# Shaping a nanobody against an Lrp/AsnC family regulator

A methionine offers its long, flexible side chain from a helical patch, with charged residues nearby and a strand alongside. This is the binding site on our target, an Lrp/AsnC family transcriptional regulator from Chloroflexota.

Target sequence: MTAVVRSPFDPPRESPVDEIDLGIIAQLQYDGRKPYTQIAEELGVTEATVRRRVNEMIRAGILQVVGIVEPFQLGIQAPAIIGVSVQPALLNQAAEQIAEFDEVSYLLMTSGGFDLLVEVMCRDMDDLARFISERLGQVPGVQRTETFLILHTYKLSYRWGAPQRMPSAGRPSE

Starting nanobody: QVQLVESGGGLVQAGGSLRLSCAASGSISNVLQRGWYRQAPGKQRELVAAILSSGNIRYADSVKGRFTLSRDNAKNTVYLQMNSLKPEDTAVYYCNVLTNVLYWGQGTQVTVSS

Co-folded model of the target and the binder:
């Protein structure tokens, strides 16, 4: 059997990203459609470098480049955030099972009154009720669910780190 | 807070009938779903019948045509009429009510002897 397991006593790993990667991330967090040629020009590197770094970051799970759509505009009439209380011994197992549900778009372990917050995109109230009663409520260890039906989206933005200004002074020789 | 009181379970011969009741008490508003589920030993709990906020009623394929879900809104009660019972219908039957919170009943045993 071959398994890769990090010991809890291993030293912390180096940062998985460098200055060029951070520059790419900042650009794409602001505009995910920004052409790689334009990113390369602004960072003083080649387009091939940008493309390779983006692909590496996506493969490593550091970066995800996606379109974000407003669910109500697509006929998603019952988007919700569900607070979930879970038996402590089963918390990680429950989270892993919940993460496999296609309806789930975001899943967080949090502090506070719930152990997990689950964001779901359900087409209508019937689908939401079925998901809660037949999928989520059947997960071993789930003790309580509380649903916060989303009535309106005021802001949907992941630009929390952008734009990042590059210094106008000399670029690295490489 | 919602409390659920189940009744009507028991022992019955194959081909017989039972009527389960699930009365909901307490503050009950904005109900998204009321239903019945069942769990046989060693199996996962499965849908039997549910009525959704739309008024649509869903049945498991295994019970369609034999079981009928109905409700009495004045009594905050849902009923499951179970006809033509088979030994494979033997299970603990749970009702639920989904508001913003999912509530389950304690379960009632249904045993169908051959």

All structures and outcomes here are computed predictions, not measurements. Numbering is sequential along each chain, not by an antibody scheme: residues up to 114 are the binder's, and every higher number is the target's. Each variant is compared with the template, the best design so far.

## Leucine 32 to methionine, leucine 102 to glutamine

True or false: these changes, in CDR1 and CDR3, alter predicted binding very little.

Result: False; it improves, and this variant becomes the template. Met32 keeps the contact with Met125 and adds Leu128. Gln102 only grazes Ile132, where leucine packed, and Thr145. Either change could be responsible.

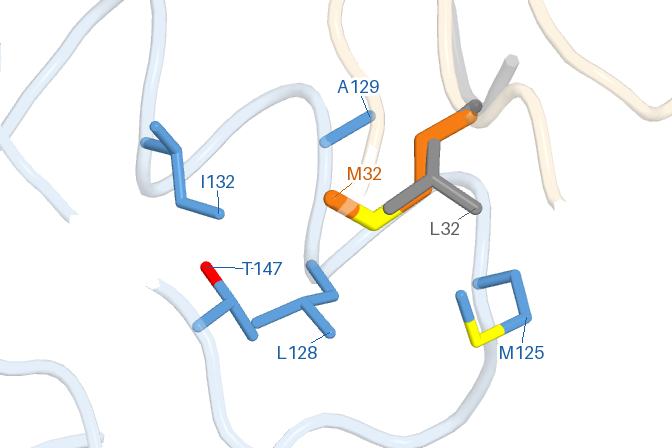
Leucine 32 to methionine near Met125 and Leu128, with the old side chain gray, the new one orange and target residues blue. In every panel, a dashed line is a polar contact in that particular model; only those that persist from model to model count as bonds in the text.

## Glutamine 33 to glutamate

Would this CDR1 change be a gain or a loss for predicted binding?

Result: Neither one, so the template stays. Glutamate, similar in shape but charged, hydrogen-bonds to Ser133 as glutamine does. New bonds from Arg45 to Gln138 and from Gln102 to Ser133 bring no clear benefit.

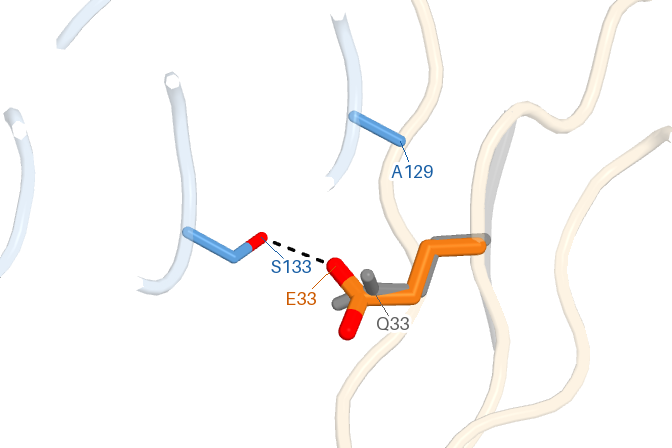
Glutamine 33 to glutamate beside Ala129 and Ser133.

## Glutamine 33 to leucine, leucine 52 to aspartate

Is predicted binding better after these changes in CDR1 and CDR2, or not?

Result: Not. It's far worse, and no reliable complex emerges. Leu33 cannot make the side-chain bond to Ser133. Where Leu52 rests against Asp126 and Arg130, aspartate may be repelled by the target's acid.

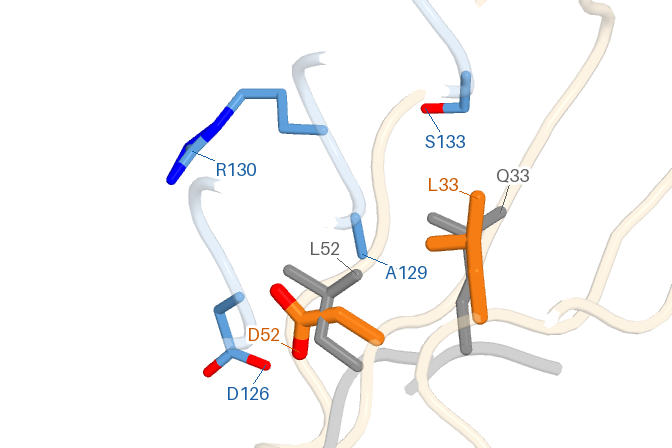
Leucine 52 to aspartate and glutamine 33 to leucine, near Asp126, Arg130 and Ser133.

## Serine 53 to threonine, leucine 98 to tyrosine

True or false: this CDR2 and CDR3 pair hardly affects modelled binding.

Result: False; it deteriorates sharply, leaving the placement uncertain. In the template, Ser53 bonds to Asp126 and Leu98 nestles against Ala129 and Ile132. Threonine retains a hydroxyl, so tyrosine's poor fit is the likelier, though unproven, cause.

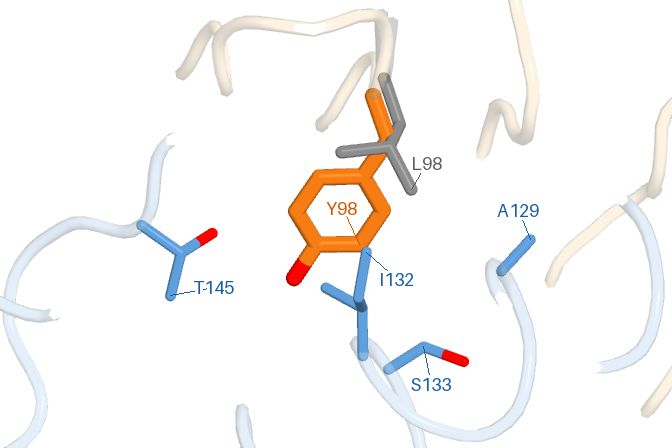
Leucine 98 to tyrosine near Ala129 and Ile132.

## Leucine 52 to valine, leucine 98 to proline

Should we expect a gain or a loss in binding from these substitutions?

Result: A large predicted loss, with no dependable pose. Valine has less reach toward Asp126 and Arg130. Proline constrains the backbone and probably cannot cover Ala129 and Ile132 as leucine does.

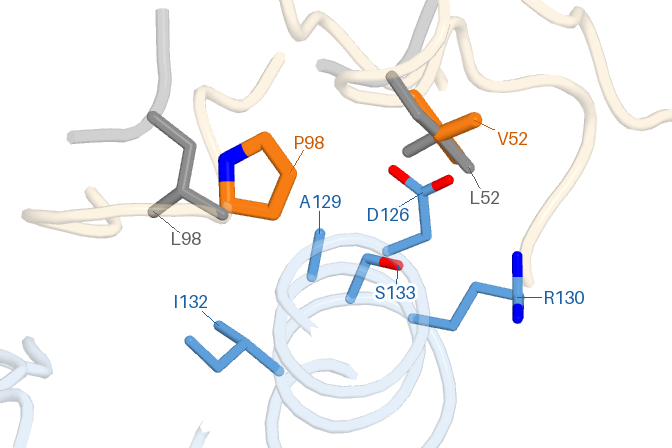
Leucine 52 to valine and leucine 98 to proline, facing Asp126, Ala129, Arg130 and Ile132.

## Methionine 32 to leucine, valine 101 to threonine

Is computed binding better with this pair, in CDR1 and CDR3, or not?

Result: Not. It's worse. Leu32 still touches Met125 and Leu128. Thr101 trades valine's packing on Glu146 for a bond to the Thr145 backbone, and Gln102 also bonds to Thr145. Extra hydrogen bonds guarantee nothing, perhaps because polar groups must first give up water.

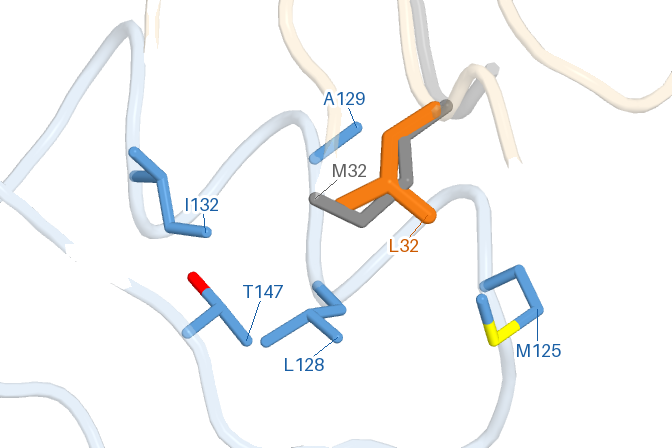
Methionine 32 to leucine near Met125 and Leu128.

## Arginine 58 to asparagine

True or false: this CDR2 change makes little difference to predicted binding.

Result: True, and the template stays. Arg58 forms a salt bridge with Glu134 but lies against the similarly positive Arg130. Neutral asparagine gives up both and hydrogen-bonds to Glu134, so lost attraction and relieved repulsion may cancel.

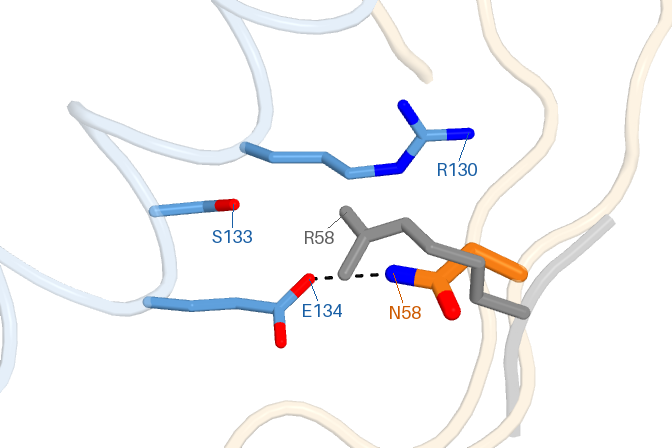
Arginine 58 to asparagine near Arg130 and Glu134.

## Serine 54 to tryptophan, leucine 98 to glutamine

Would these changes in CDR2 and CDR3 be a gain or a loss for modelled binding?

Result: A heavy loss, with no convincing arrangement of the two proteins. Ser54 holds Asp126 through both backbone and side chain, and bulky tryptophan lacks its hydroxyl. Glutamine would bring a polar group to nonpolar Ala129 and Ile132. Either could hurt.

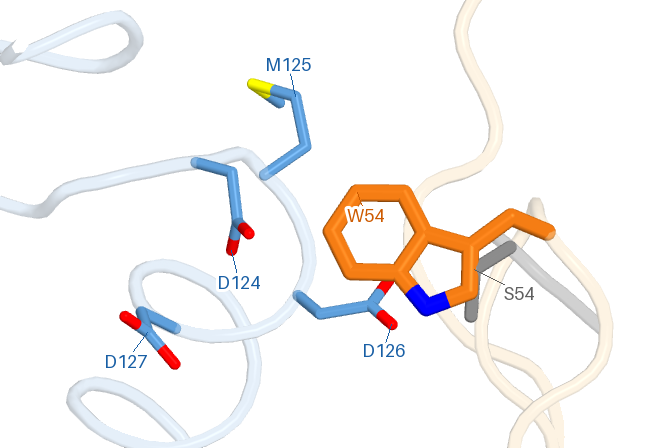
Serine 54 to tryptophan near Asp126, with the variant laid onto the template's pose.

## Asparagine 56 to arginine, asparagine 100 to proline

Is binding expected to be better after this CDR2 and CDR3 pair, or not?

Result: Not. It's predicted to be far worse, and the pose is unresolved. In the template, Asn56 bonds to Asp126, and Asn100 pairs backbone to backbone with Thr147. Arginine may be too long for the first role, while proline, lacking a backbone NH, may spoil the second.

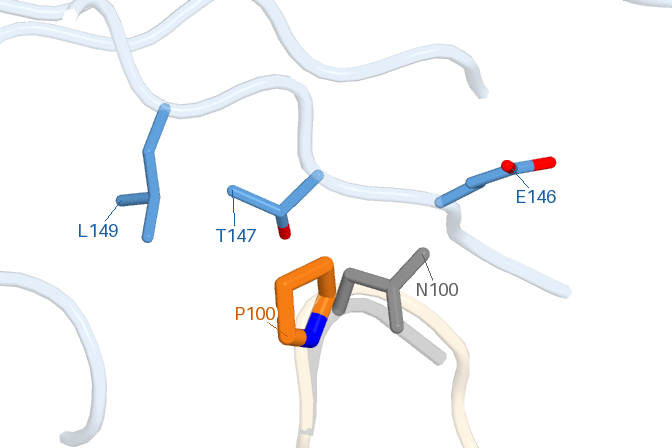
Asparagine 100 to proline beside Glu146 and Thr147.

## Methionine 32 to leucine, arginine 58 to lysine

True or false: these conservative swaps barely change computed binding.

Result: False; it deteriorates greatly. Leu32 touches Met125, Leu128 and Ala129. Lys58 leaves Arg130, keeps the Glu134 salt bridge and bonds to Ser133, while framework Leu47 loses contact with Glu134. These shifts do not explain so large a drop.

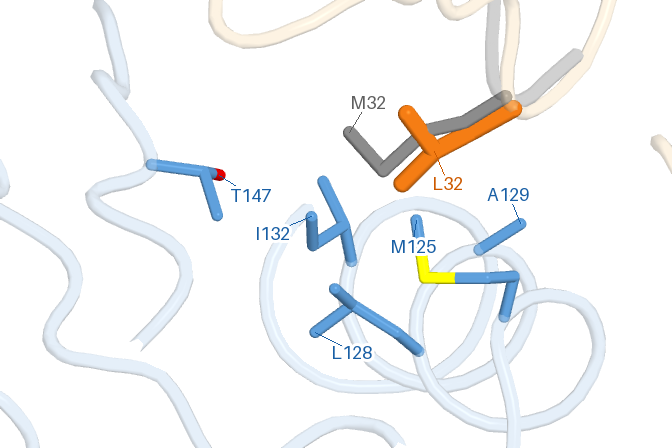
Methionine 32 to leucine near Met125, Leu128 and Ala129.

## Valine 101 to isoleucine

Would this CDR3 change be a gain or a loss for predicted binding?

Result: Neither one, and valine stays. Both branched side chains lean on Glu146, and the extra carbon finds no new partner.

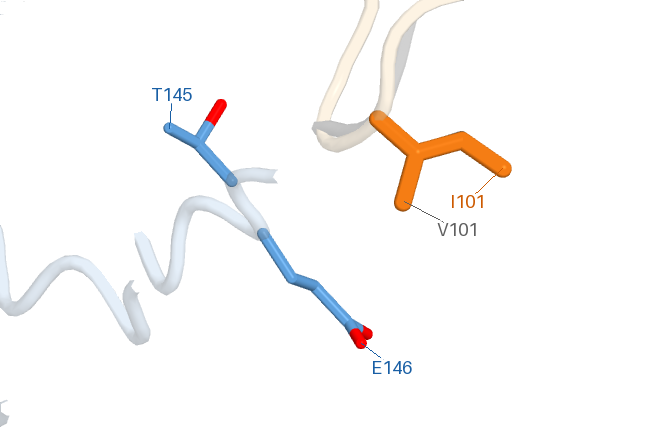
Valine 101 to isoleucine beside Thr145 and Glu146.

## Leucine 52 to phenylalanine, asparagine 100 to glycine

Is modelled binding better after these two changes, or not?

Result: Not. It's far worse. Phe52 adds Ala129 to leucine's contacts, while Ser53 loses its bond to Asp126. Gly100 keeps the backbone bond to Thr147 but no longer packs there. Glycine may loosen CDR3, though the pair cannot be separated.

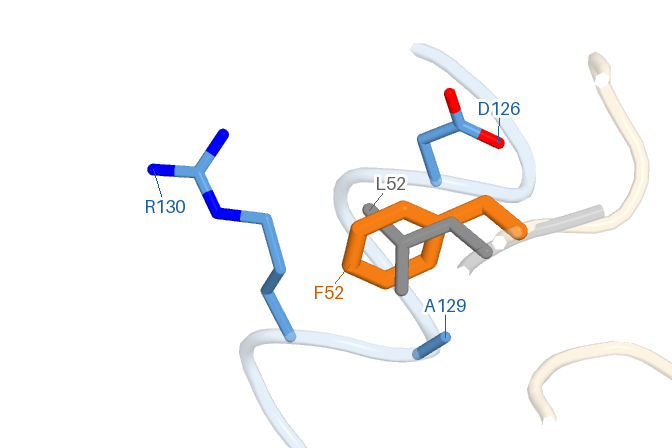
Leucine 52 to phenylalanine against Asp126, Ala129 and Arg130.

## Leucine 52 to isoleucine, leucine 98 to serine

True or false: predicted binding scarcely moves with this pair.

Result: False; it falls steeply, and no trustworthy pose remains. Isoleucine branches closer to the backbone and may sit differently against Asp126 and Arg130. Small, polar serine would probably leave Ala129 and Ile132 uncovered.

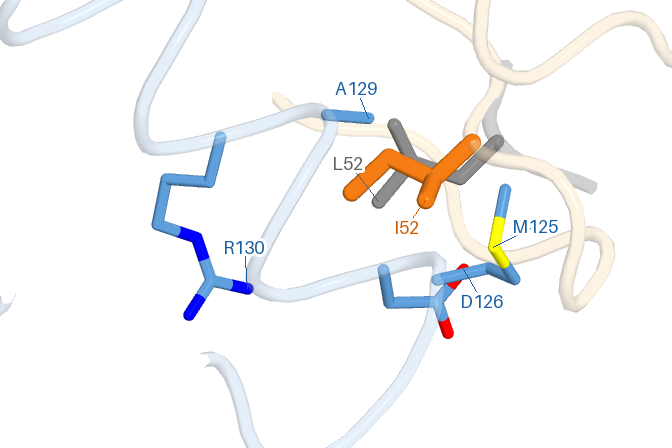
Leucine 52 to isoleucine near Asp126 and Arg130.

## Arginine 34 to methionine, leucine 52 to tyrosine

Would these changes in CDR1 and CDR2 be a gain or a loss for computed binding?

Result: A gain, and this is the new template. Tyr52 spans Asp126, Ala129 and Arg130. Met32 reaches Ala129, and framework Tyr37 and CDR3's Asn100 bond to Glu134 and Glu146 respectively. The Ser53 bond and Arg58 salt bridge disappear.

Phenylalanine touches the same residues, so ring coverage alone cannot explain the gain. Position 34 has no steady target contact before or after, but removing its charge could matter indirectly.

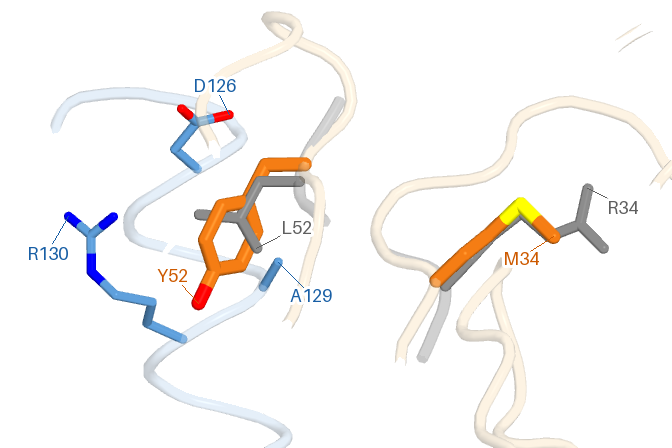
Leucine 52 to tyrosine and arginine 34 to methionine, with Asp126, Ala129 and Arg130.

## Methionine 32 to leucine, arginine 58 to lysine, alongside Tyr52

Is predicted binding better with this pair on the new template, or not?

Result: Not. It's worse. Leu32 loses Leu128, and Tyr37 loses its bond to Glu134, although Lys58 leaves Arg130 and forms a salt bridge with Glu134. Every return to Leu32 has scored lower, suggesting that flexible methionine fits better, but another change always accompanies it.

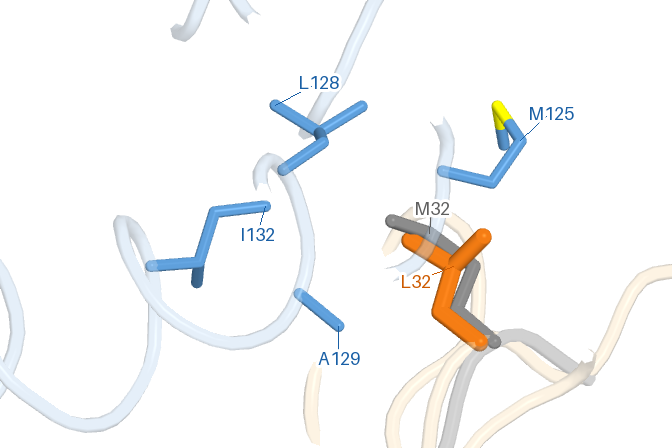
Methionine 32 to leucine near Met125, Leu128 and Ala129.

## Glutamine 33 to glutamate, alongside Tyr52

True or false: on this template, the change has little effect on predicted binding.

Result: False; it improves, and Glu33 is carried forward. The Ser133 bond persists, Arg45 gains a backbone bond to Gln138, and Arg58 regains its salt bridge with Glu134 as Tyr37's bond goes. The earlier template already has that bridge, which may be why the same change is neutral there.

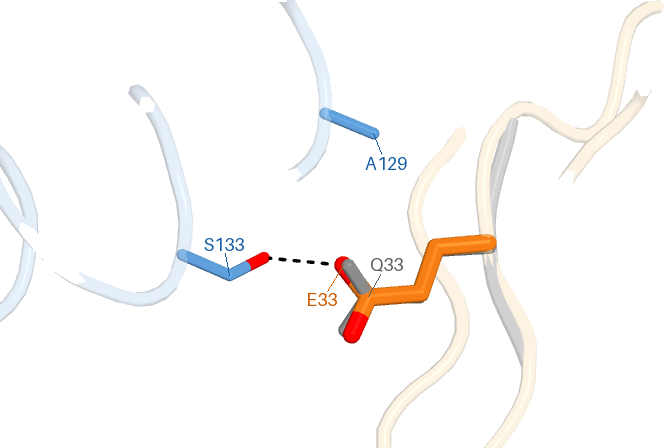
Glutamine 33 to glutamate beside Ala129 and Ser133.

## Leucine 98 to phenylalanine, asparagine 100 to glycine

Would these CDR3 changes be a gain or a loss for modelled binding?

Result: A large loss, with no credible docking position. Phenylalanine is nonpolar, but may be the wrong shape for Leu98's place against Ala129 and Ile132. Glycine may also unsettle the backbone that pairs with Thr147.

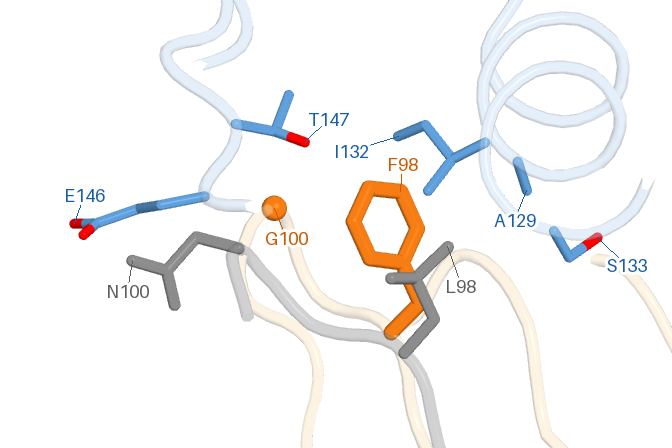
Leucine 98 to phenylalanine and asparagine 100 to glycine, near Ala129, Ile132 and Thr147.

## Serine 53 to glutamine

Is predicted binding better after this CDR2 change, or not?

Result: Not better; essentially unchanged, so serine stays. Ser53 now only brushes Met125 and Asp126. The longer glutamine packs against Met125, apparently to little effect.

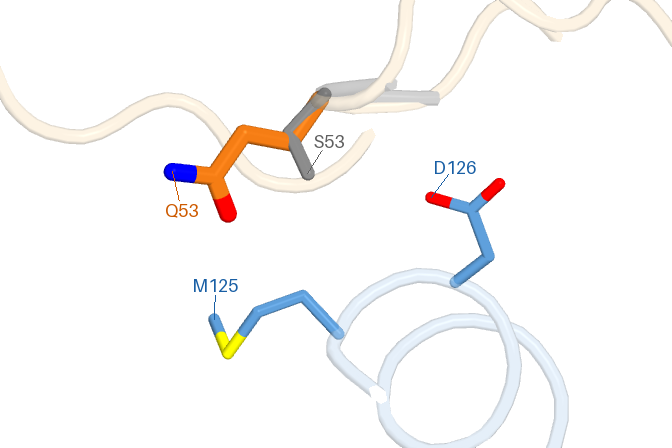
Serine 53 to glutamine near Met125 and Asp126.

## What this target wants from a binder

The best design carries Met32, Glu33, Met34, Tyr52 and Gln102. It is predicted to bind far better than the start, with a confidently modelled interface.

Final sequence: QVQLVESGGGLVQAGGSLRLSCAASGSISNVMEMGWYRQAPGKQRELVAAIYSSGNIRYADSVKGRFTLSRDNAKNTVYLQMNSLKPEDTAVYYCNVLTNVQYWGQGTQVTVSS

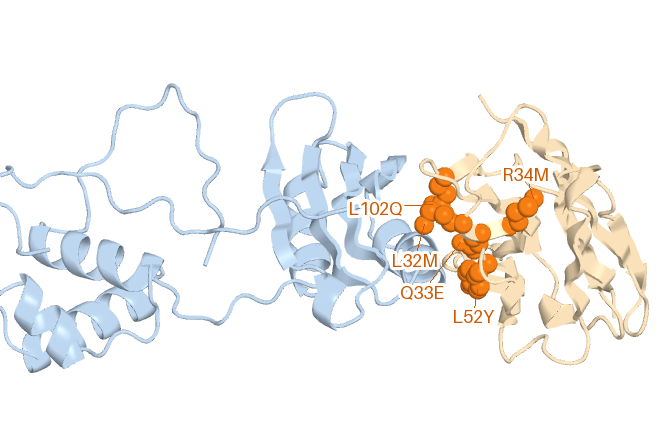
The whole final complex, with the target pale blue, the binder pale orange and side chains that differ from the start as orange spheres.

The predictions favor nonpolar cover for the helical patch: flexible Met32 over Met125, Leu128 and Ala129, and Leu98 against Ala129 and Ile132. Every replacement of Leu98 loses a reliable pose, though none is tested alone. Tyr52, favored together with Met34, lies across Asp126, Ala129 and Arg130.

Around this core, the models favor compact polar groups at 54 and 56 for Asp126, and Glu33 and Gln102 as hydrogen-bond partners for Ser133. Asn100 pairs its backbone with Thr147. Framework Tyr37 and Leu47 meet Glu134, while Gln44 and Arg45 bond to Gln138. There is some freedom for glutamine at 53, asparagine at 58 and isoleucine at 101.

On the evidence of paired changes, the predictions argue against replacing Leu98, returning to Leu32, or placing glycine or proline at 100, long or bulky side chains at 54 and 56, or lysine at 58. They also favor judging each change in its surroundings, since one that is neutral on one template can help on another.